The surface to picture is a helix on cofilin from Perkinsus, together with the loop leading into it and the protein's nearby N-terminus. Valine and methionine side chains sit there among lysines, making a greasy patch with a positively charged rim, and this was the patch our binder, a nanobody, covered. All the structures and binding effects you will meet here were computed, and none was measured at the bench.

Here is the target: MACSGVVADGDCIVSYNNLKLKHDKRYIIYAFTPDNKRIVIESEGTKDKTYDDFKQALLASHEPRYAVVDFEFEHDESGAKQEKVLFIFWSPDTAPVKRKMLFASSKDAIRKPLDGVYQEIQCNDEGDLLFEEIKKKVQK

And here is the starting nanobody: QLQLVESGGGLVQAGGSLRLSCTASGSTDVMGWFRQGPGKEREFVAYIDLDDGSIYYADSVKGRFTISRDNAKNTLYLQMNSLKSEDTAVYYCAAGNDDIEKALVWGKGTRVTVSS

Predicted starting complex, target first:
């Protein structure tokens, strides 16, 4: 076995475009199929879900995940309410190293087709996922 | 604590070859290469699962790069042939060991510059 490619299912991209263009979801969480050959939608959050709901959904598996989230916040200086579409690469420090390598090596299969992501953020522990920590990175 | 030391980077003309090395201070379950070009995000190049020997390449390097391992020396190699200007990057080694439950460990990188 010399090479194998990982591909994202087409509905991963379709669902993302709906989130971006129609604002119909709070988040999408992506995972591998059990054979590690395809990236698929694991779960989606409707627009009524909160950031904490998203965070808890990521934490539940104790495994790496990719995700997109429609991140709503109030800008510290201007007070303006903003929404930004973020790509979250969740790679918990406690996850098995082969799982972390699989996710790290496969990220481009899902990240590259997602046009218009405002920012990509890697998170390695629950502290990295705290709302205020994400807000700091998004506000620059 | 697992440590990785890369070497072999340098300046090379397009069409040329380089061989990168990464030596691990201890046993590893997985080792791989990533790279970061100017103004770009870090991207995958190749990795090997050291338990079953499976090897994986990014599409952009298939057929030009070959990953290999010297188990006695805990050393991973990346043979890079037919180099292109877009291969210019800092190349990082990554490795981990499931038995220790550590995060992936990253080397400091070795710079490869491909001139036209």
């Amino acid at each position: 076995m010399a090479c194998s490619g990982v591909v994202a299912d087409g509905d991963c991209i379709v669902s993302y475009n709906n989130l971006k263009l129609k604002h119909d979801k709070r988040y999408i969480i992506y995972a591998f199929t059990p054979d590690n050959k395809r990236i698929v939608i694991e779960s989606e959050g409707t627009k009524d879900k909160t950031y904490d709901d998203f965070k808890q959904a990521l934490l539940a598996s104790h495994e790496p995940r990719y995700a997109v989230v429609d991140f709503e916040f109030e800008h510290d200086e201007s007070g303006a309410k903003q929404e930004k579409v973020l790509f979250i690469f969740w790679s918990p420090d406690t996850a098995p190293v082969k799982r972390k390598m699989l996710f790290a090596s496969s990220k481009d299969a899902i990240r590259k087709p997602l046009d218009g992501v405002y920012q990509e953020i890697q998170c390695n522990d629950e502290g990295d996922l705290l709302f205020e920590e994400i807000k700091k990175k998004v506000q620059k | 604590q697992l440590q990785l030391v890369e070497s072999g980077g340098g300046l090379v003309q397009a069409g040329g070859s380089l061989r990168l090395s990464c030596t691990a201070s201890g046993s590893t379950d997985v080792m791989g290469w990533f790279r970061q070009g100017p103004g770009k995000e870090r991207e995958f190049v190749a990795y090997i699962d050291l338990d079953d020997g499976s090897i994986y390449y990014a599409d952009s390097v298939k057929g030009r790069f070959t990953i290999s391992r010297d188990n006695a020396k805990n050393t991973l190699y990346l043979q890079m042939n037919s180099l292109k200007s877009e291969d210019t990057a800092v190349y990082y080694c990554a490795a981990g060991n499931d038995d220790i439950e550590k995060a992936l460990v990253w080397g400091k990188g070795t710079r490869v510059t491909v001139s036209s």

Residues are numbered sequentially along each chain, without an antibody numbering scheme. At the start, the binder's V30, F34, Y47 and L104 gathered around the target's M101, while its D49 and D51 formed salt bridges with target K98. From the binder's CDR3 loop, D98 hydrogen-bonded to the backbone of target V97. Each round began from the running best and was compared with it.

## Round 1: D49E, N97I and D98P

Together, D49E, N97I and D98P were predicted to destabilize the complex greatly. Binder D98 had rested against target P96 and V97, but proline could not make its hydrogen bond and kept no lasting contact. The longer E49 lost the salt bridge to target K98, and I97 stayed marginal, like the asparagine before it. Either loss could have mattered, and the starting design was kept.

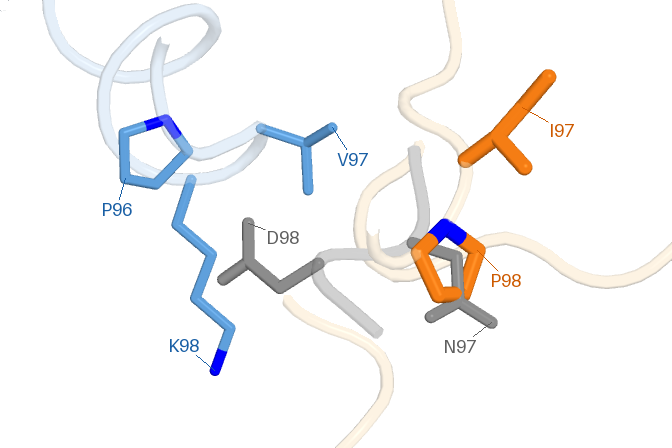
D98P and N97I are shown with target P96, V97 and K98, with old side chains in gray, new ones in orange and target residues in blue. Here and below, any dashes link polar atoms that lie close in one sampled model; the text counts only contacts that most of the models share.

## Round 2: N97S

N97S, in CDR3, was expected to enhance affinity, and it became the running best. Asparagine and serine both only grazed target V97, so the local contacts did not explain the gain. Farther away, binder A58 met target M1 and binder D59 hydrogen-bonded to target S4, which may reflect a small shift in how the nanobody sat.

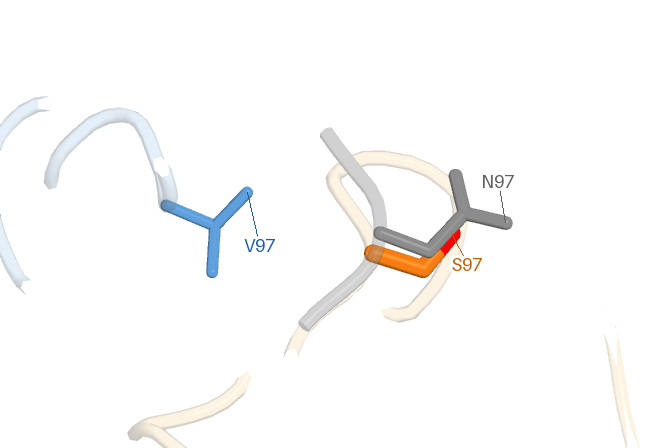
N97S is shown beside target V97.

## Round 3: G96V

A large drop in affinity was predicted for G96V. The binder's glycine had lain just within reach of target V97, and with valine the nanobody could no longer be placed reliably. Perhaps there was no room for a branched side chain, or the loop needed a backbone shape that glycine adopts more easily.

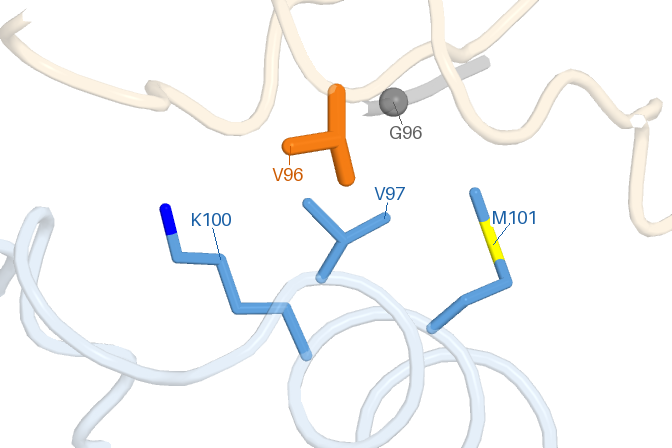
G96V appears with target V97, K100 and M101.

## Round 4: L104A

L104A was predicted to destabilize the complex severely. The binder's leucine had leaned on target K100 and M101, and trimming it to alanine left no trustworthy arrangement of the two proteins. Leucine can cover both a methionine and the hydrocarbon stem of a lysine, which a lone methyl group probably could not do.

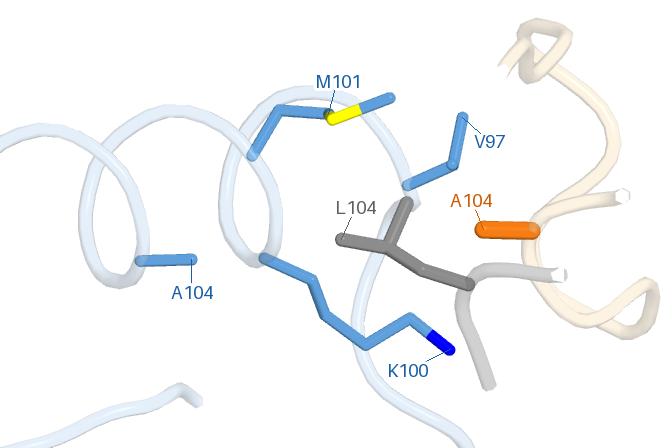
L104A is drawn among target V97, K100, M101 and A104.

## Round 5: A94I

A94I, at the base of CDR3, was predicted to stabilize the complex and was carried forward. Alanine had scarcely reached target M101, whereas isoleucine settled against it. Binder F34 gave up its contacts with target M101 and S105, so we can infer that the new hydrophobic contact was worth the exchange.

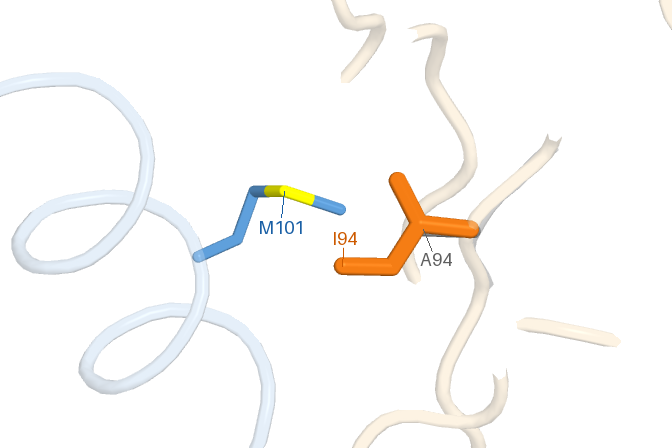
A94I is shown next to target M101.

## Round 6: D51W, I94F and S97W

The combination of D51W, I94F and S97W was expected to reduce affinity sharply. It removed a salt bridge to target K98, replaced the isoleucine against target M101 and put a large ring where serine had skimmed target V97. The modelled binding mode became uncertain. Crowding by three aromatics is plausible, though none can be singled out.

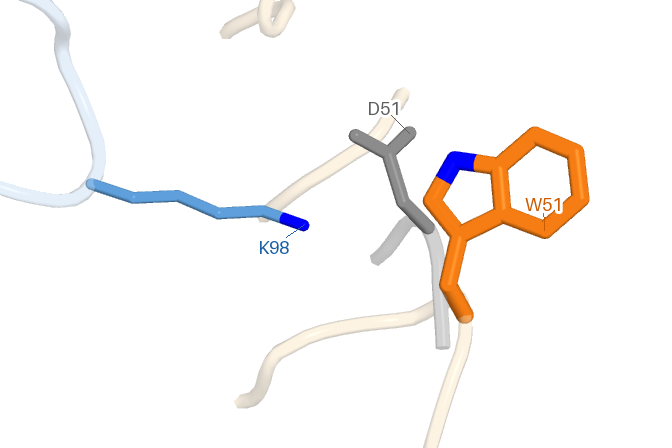
D51W is shown with target K98.

## Round 7: D98L

With D98L, the prediction was a strongly destabilized complex. Leucine found target K98, but lost the aspartate's contacts with target P96 and V97, including the backbone hydrogen bond. Binder D29 also let go of target V97, and binder D59 of target S4. Backbone NH groups at the start of a helix welcome a carboxylate, and leucine's inability to accept a hydrogen bond was the likely cost.

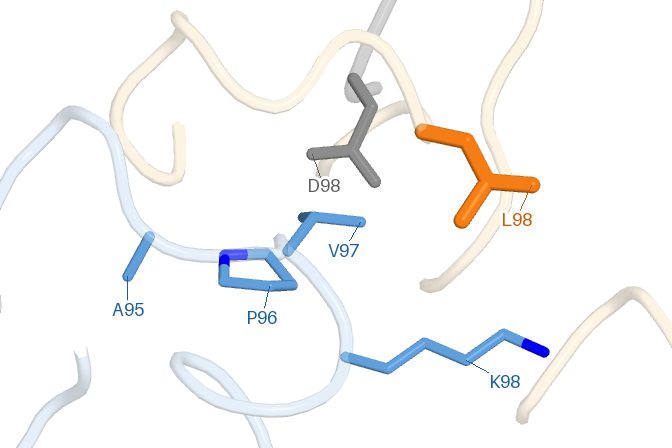
D98L appears alongside target A95, P96, V97 and K98.

## Round 8: D49L, I55T and A103K

D49L, I55T and A103K were together expected to enhance affinity, and all three entered the running best. Binder L49 gave up a salt bridge but still lay against target K98, presumably along its hydrocarbon stem, while binder D51 kept its salt bridge to that lysine despite looser packing. Binder position 55 made no persistent contact before or after, and position 103 remained peripheral. The contacts offered no clear reason for the gain, and the credit belongs to the set.

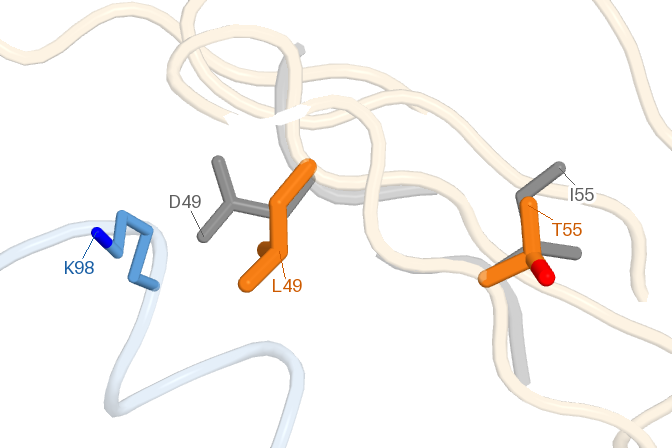
D49L and I55T are drawn with target K98.

## Round 9: Y47F, Y56W and L104I

Y47F, Y56W and L104I were predicted to destabilize the complex by a wide margin. Binder F47 kept the tyrosine's contacts with target M101 and S105 and added L102. However, W56 lost the contact with target C3, and I104 moved from target K100 and M101 to V97. Those losses may have outweighed the addition, although the substitutions were not tested separately.

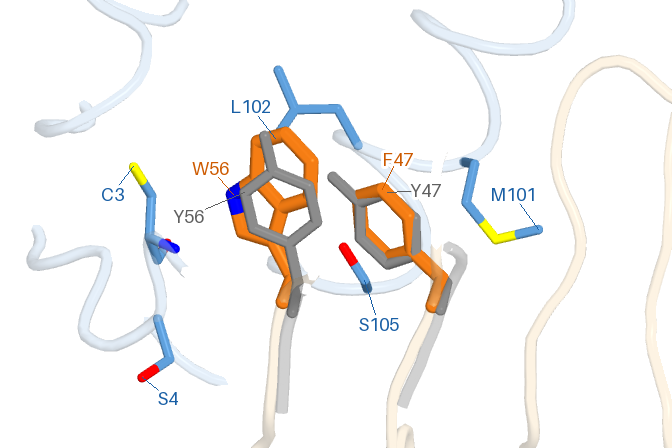
Y47F and Y56W are shown with target C3, S4, M101, L102 and S105.

## Round 10: Y47I, G96I and D98F

Greatly reduced affinity was expected from Y47I, G96I and D98F, and no dependable placement of the nanobody emerged. The binder had lost its ring against target M101 and S105, its glycine near target V97 and its hydrogen bond to that valine's backbone. Rounds 3 and 7 suggest that either of the latter two changes could have been enough.

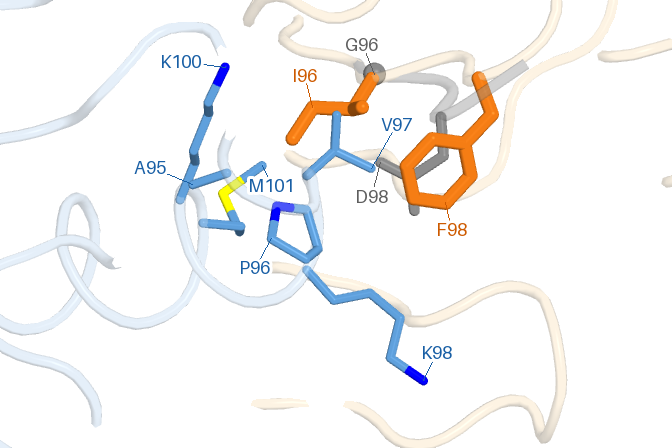
D98F and G96I, with the variant laid onto the earlier design's pose, are shown with target A95, P96, V97, K98, K100 and M101.

## Round 11: G32T

G32T was predicted to destabilize the complex substantially. The binder's glycine had only brushed target M101, while threonine pressed against it, and binder D98 regained packing with target V97. So added contact did not account for the outcome. One possibility is that a branched, partly polar side chain intruded on space the methionine needed.

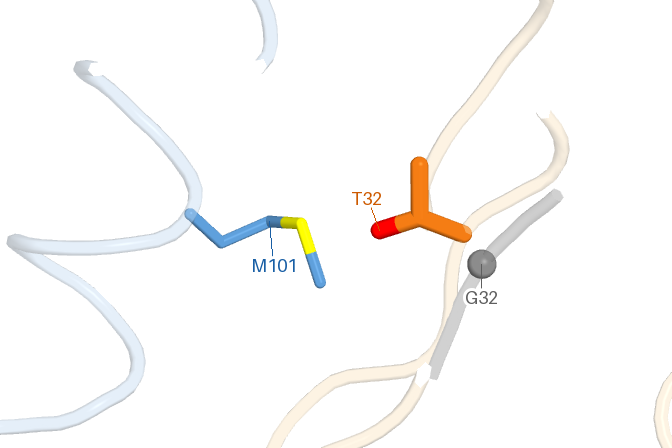
G32T is shown beside target M101.

## Round 12: Y47E

For Y47E, the expected reduction in affinity was large. The binder's tyrosine had covered target M101 and S105; glutamate still touched the methionine and formed a hydrogen bond with the serine. That bond apparently could not repay the loss of a broad ring and the cost of placing a charge by a hydrophobic patch.

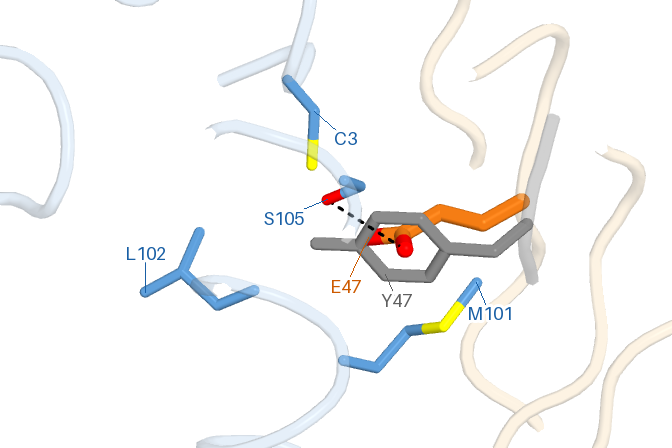
Y47E appears with target C3, M101, L102 and S105.

## Round 13: S97V

S97V left predicted affinity essentially unchanged, so serine stayed in the running best. Either side chain made only glancing contact with the target's V97, and a new contact between that target residue and binder L104 brought no evident benefit. This position seemed to tolerate a compact side chain, polar or not.

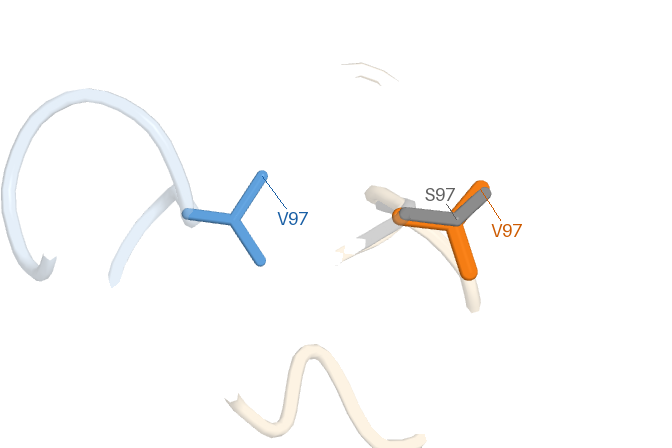
S97V on the binder is drawn beside the target's V97.

## Round 14: G96V, K102F and K103V

G96V, K102F and K103V were predicted to destabilize the complex heavily, leaving its geometry unresolved. Previously, binder K102 had made a backbone hydrogen bond to target K100, while G96 and K103 had hardly met the target. Because G96V alone had a similar effect in round 3, we learn little here about the two lysines.

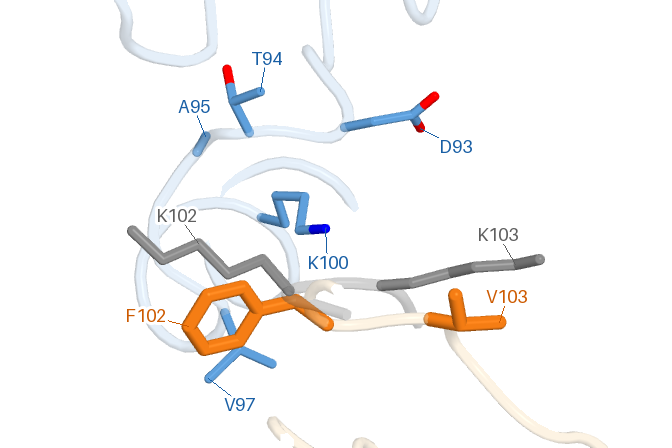
K102F and K103V are shown with target D93, T94, A95, V97 and K100.

## Round 15: D29L, V30Y and M31L

In the CDR1 region, D29L, V30Y and M31L were expected to reduce affinity steeply. Binder D29 had touched target V97, V30 had spanned target V97 and M101, and M31 had been at the fringe of the interface. The variant had no convincing docked position. Tyrosine may have been too bulky for the valine's place, but its effect was not isolated.

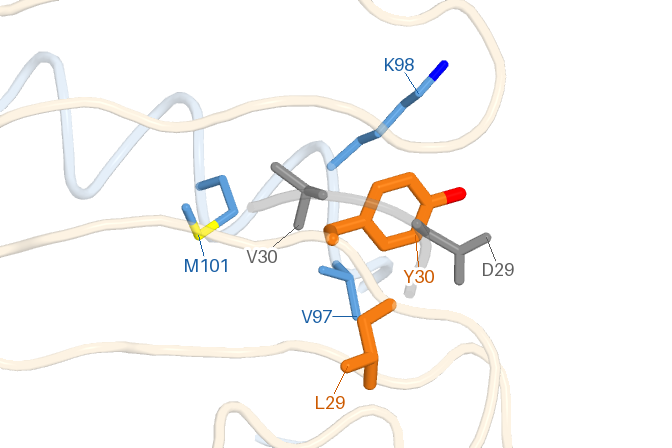
V30Y and D29L appear with target V97, K98 and M101.

## Round 16: D98E

D98E was predicted to leave the stability of the complex about the same, and aspartate was retained. Glutamate preserved the contact with target P96 and the hydrogen bond to the backbone of V97, adding packing against that valine and a bond to the backbone of target K98. Set beside D98L, this suggests that the carboxylate mattered more than the length of its tether.

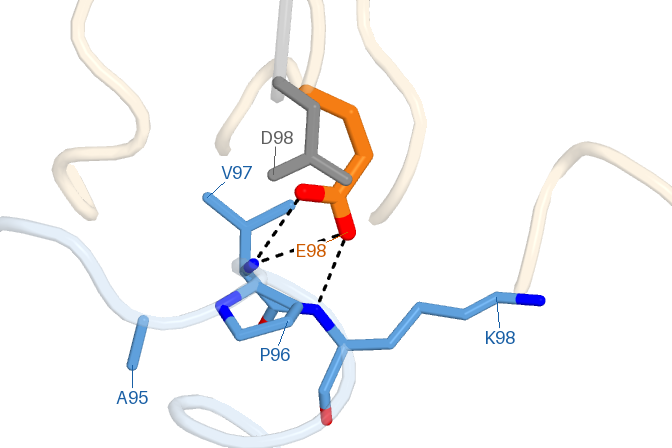
D98E is drawn with target A95, P96, V97 and K98.

## Round 17: D29A, D51R and K102H

D29A, D51R and K102H were expected to reduce affinity and were not kept. Binder A29 largely withdrew from target V97, and R51 lost the salt bridge to target K98, as one would anticipate from a charge reversal. Binder H102 preserved the backbone hydrogen bond to target K100, so the other two substitutions seem the likelier causes.

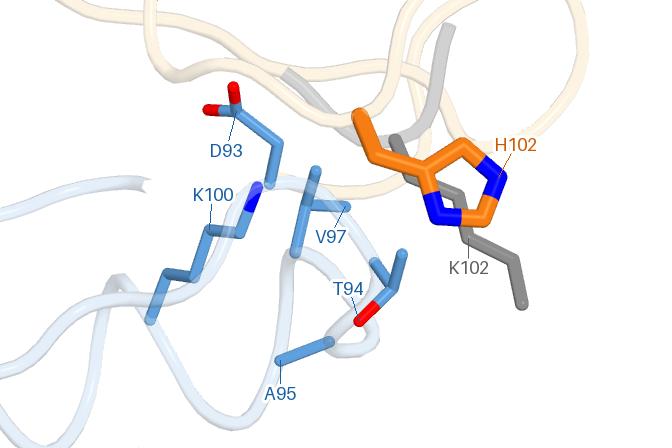
K102H is shown with target D93, T94, A95, V97 and K100.

## What this surface asks of a binder

The best design overall came from round 8 and carried D49L, I55T, A94I, N97S and A103K. Its modelled interface was confident, and its predicted binding was far better than that of the start.

Here is its sequence: QLQLVESGGGLVQAGGSLRLSCTASGSTDVMGWFRQGPGKEREFVAYILLDDGSTYYADSVKGRFTISRDNAKNTLYLQMNSLKSEDTAVYYCIAGSDDIEKKLVWGKGTRVTVSS

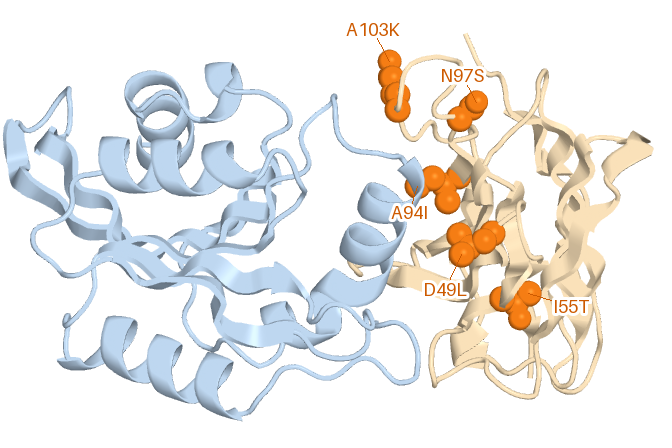
The whole final complex is shown with the target in pale blue, the binder in pale orange and the side chains that differ from the start as orange spheres.

To take this away with you, the predictions favor a fitted hydrophobic surround for target M101: valine at binder position 30, an aromatic tyrosine at 47, isoleucine at 94 and leucine at 104. They favor a carboxylate, aspartate or glutamate, at binder position 98 to meet the backbone where the target helix begins. Around target K98, the best design paired a nonpolar L49 with an acidic D51, though neither was tested alone. Binder F44, Y56, Y57, D59 and S60 extended the interface along the target's N-terminus.

The predictions also favor leaving room, with glycine at binder positions 32 and 96 and a compact residue such as serine or valine at 97. They argue against putting branched side chains in place of those glycines, cutting back the binder's L104, bringing an acid to position 47 or making position 98 hydrophobic.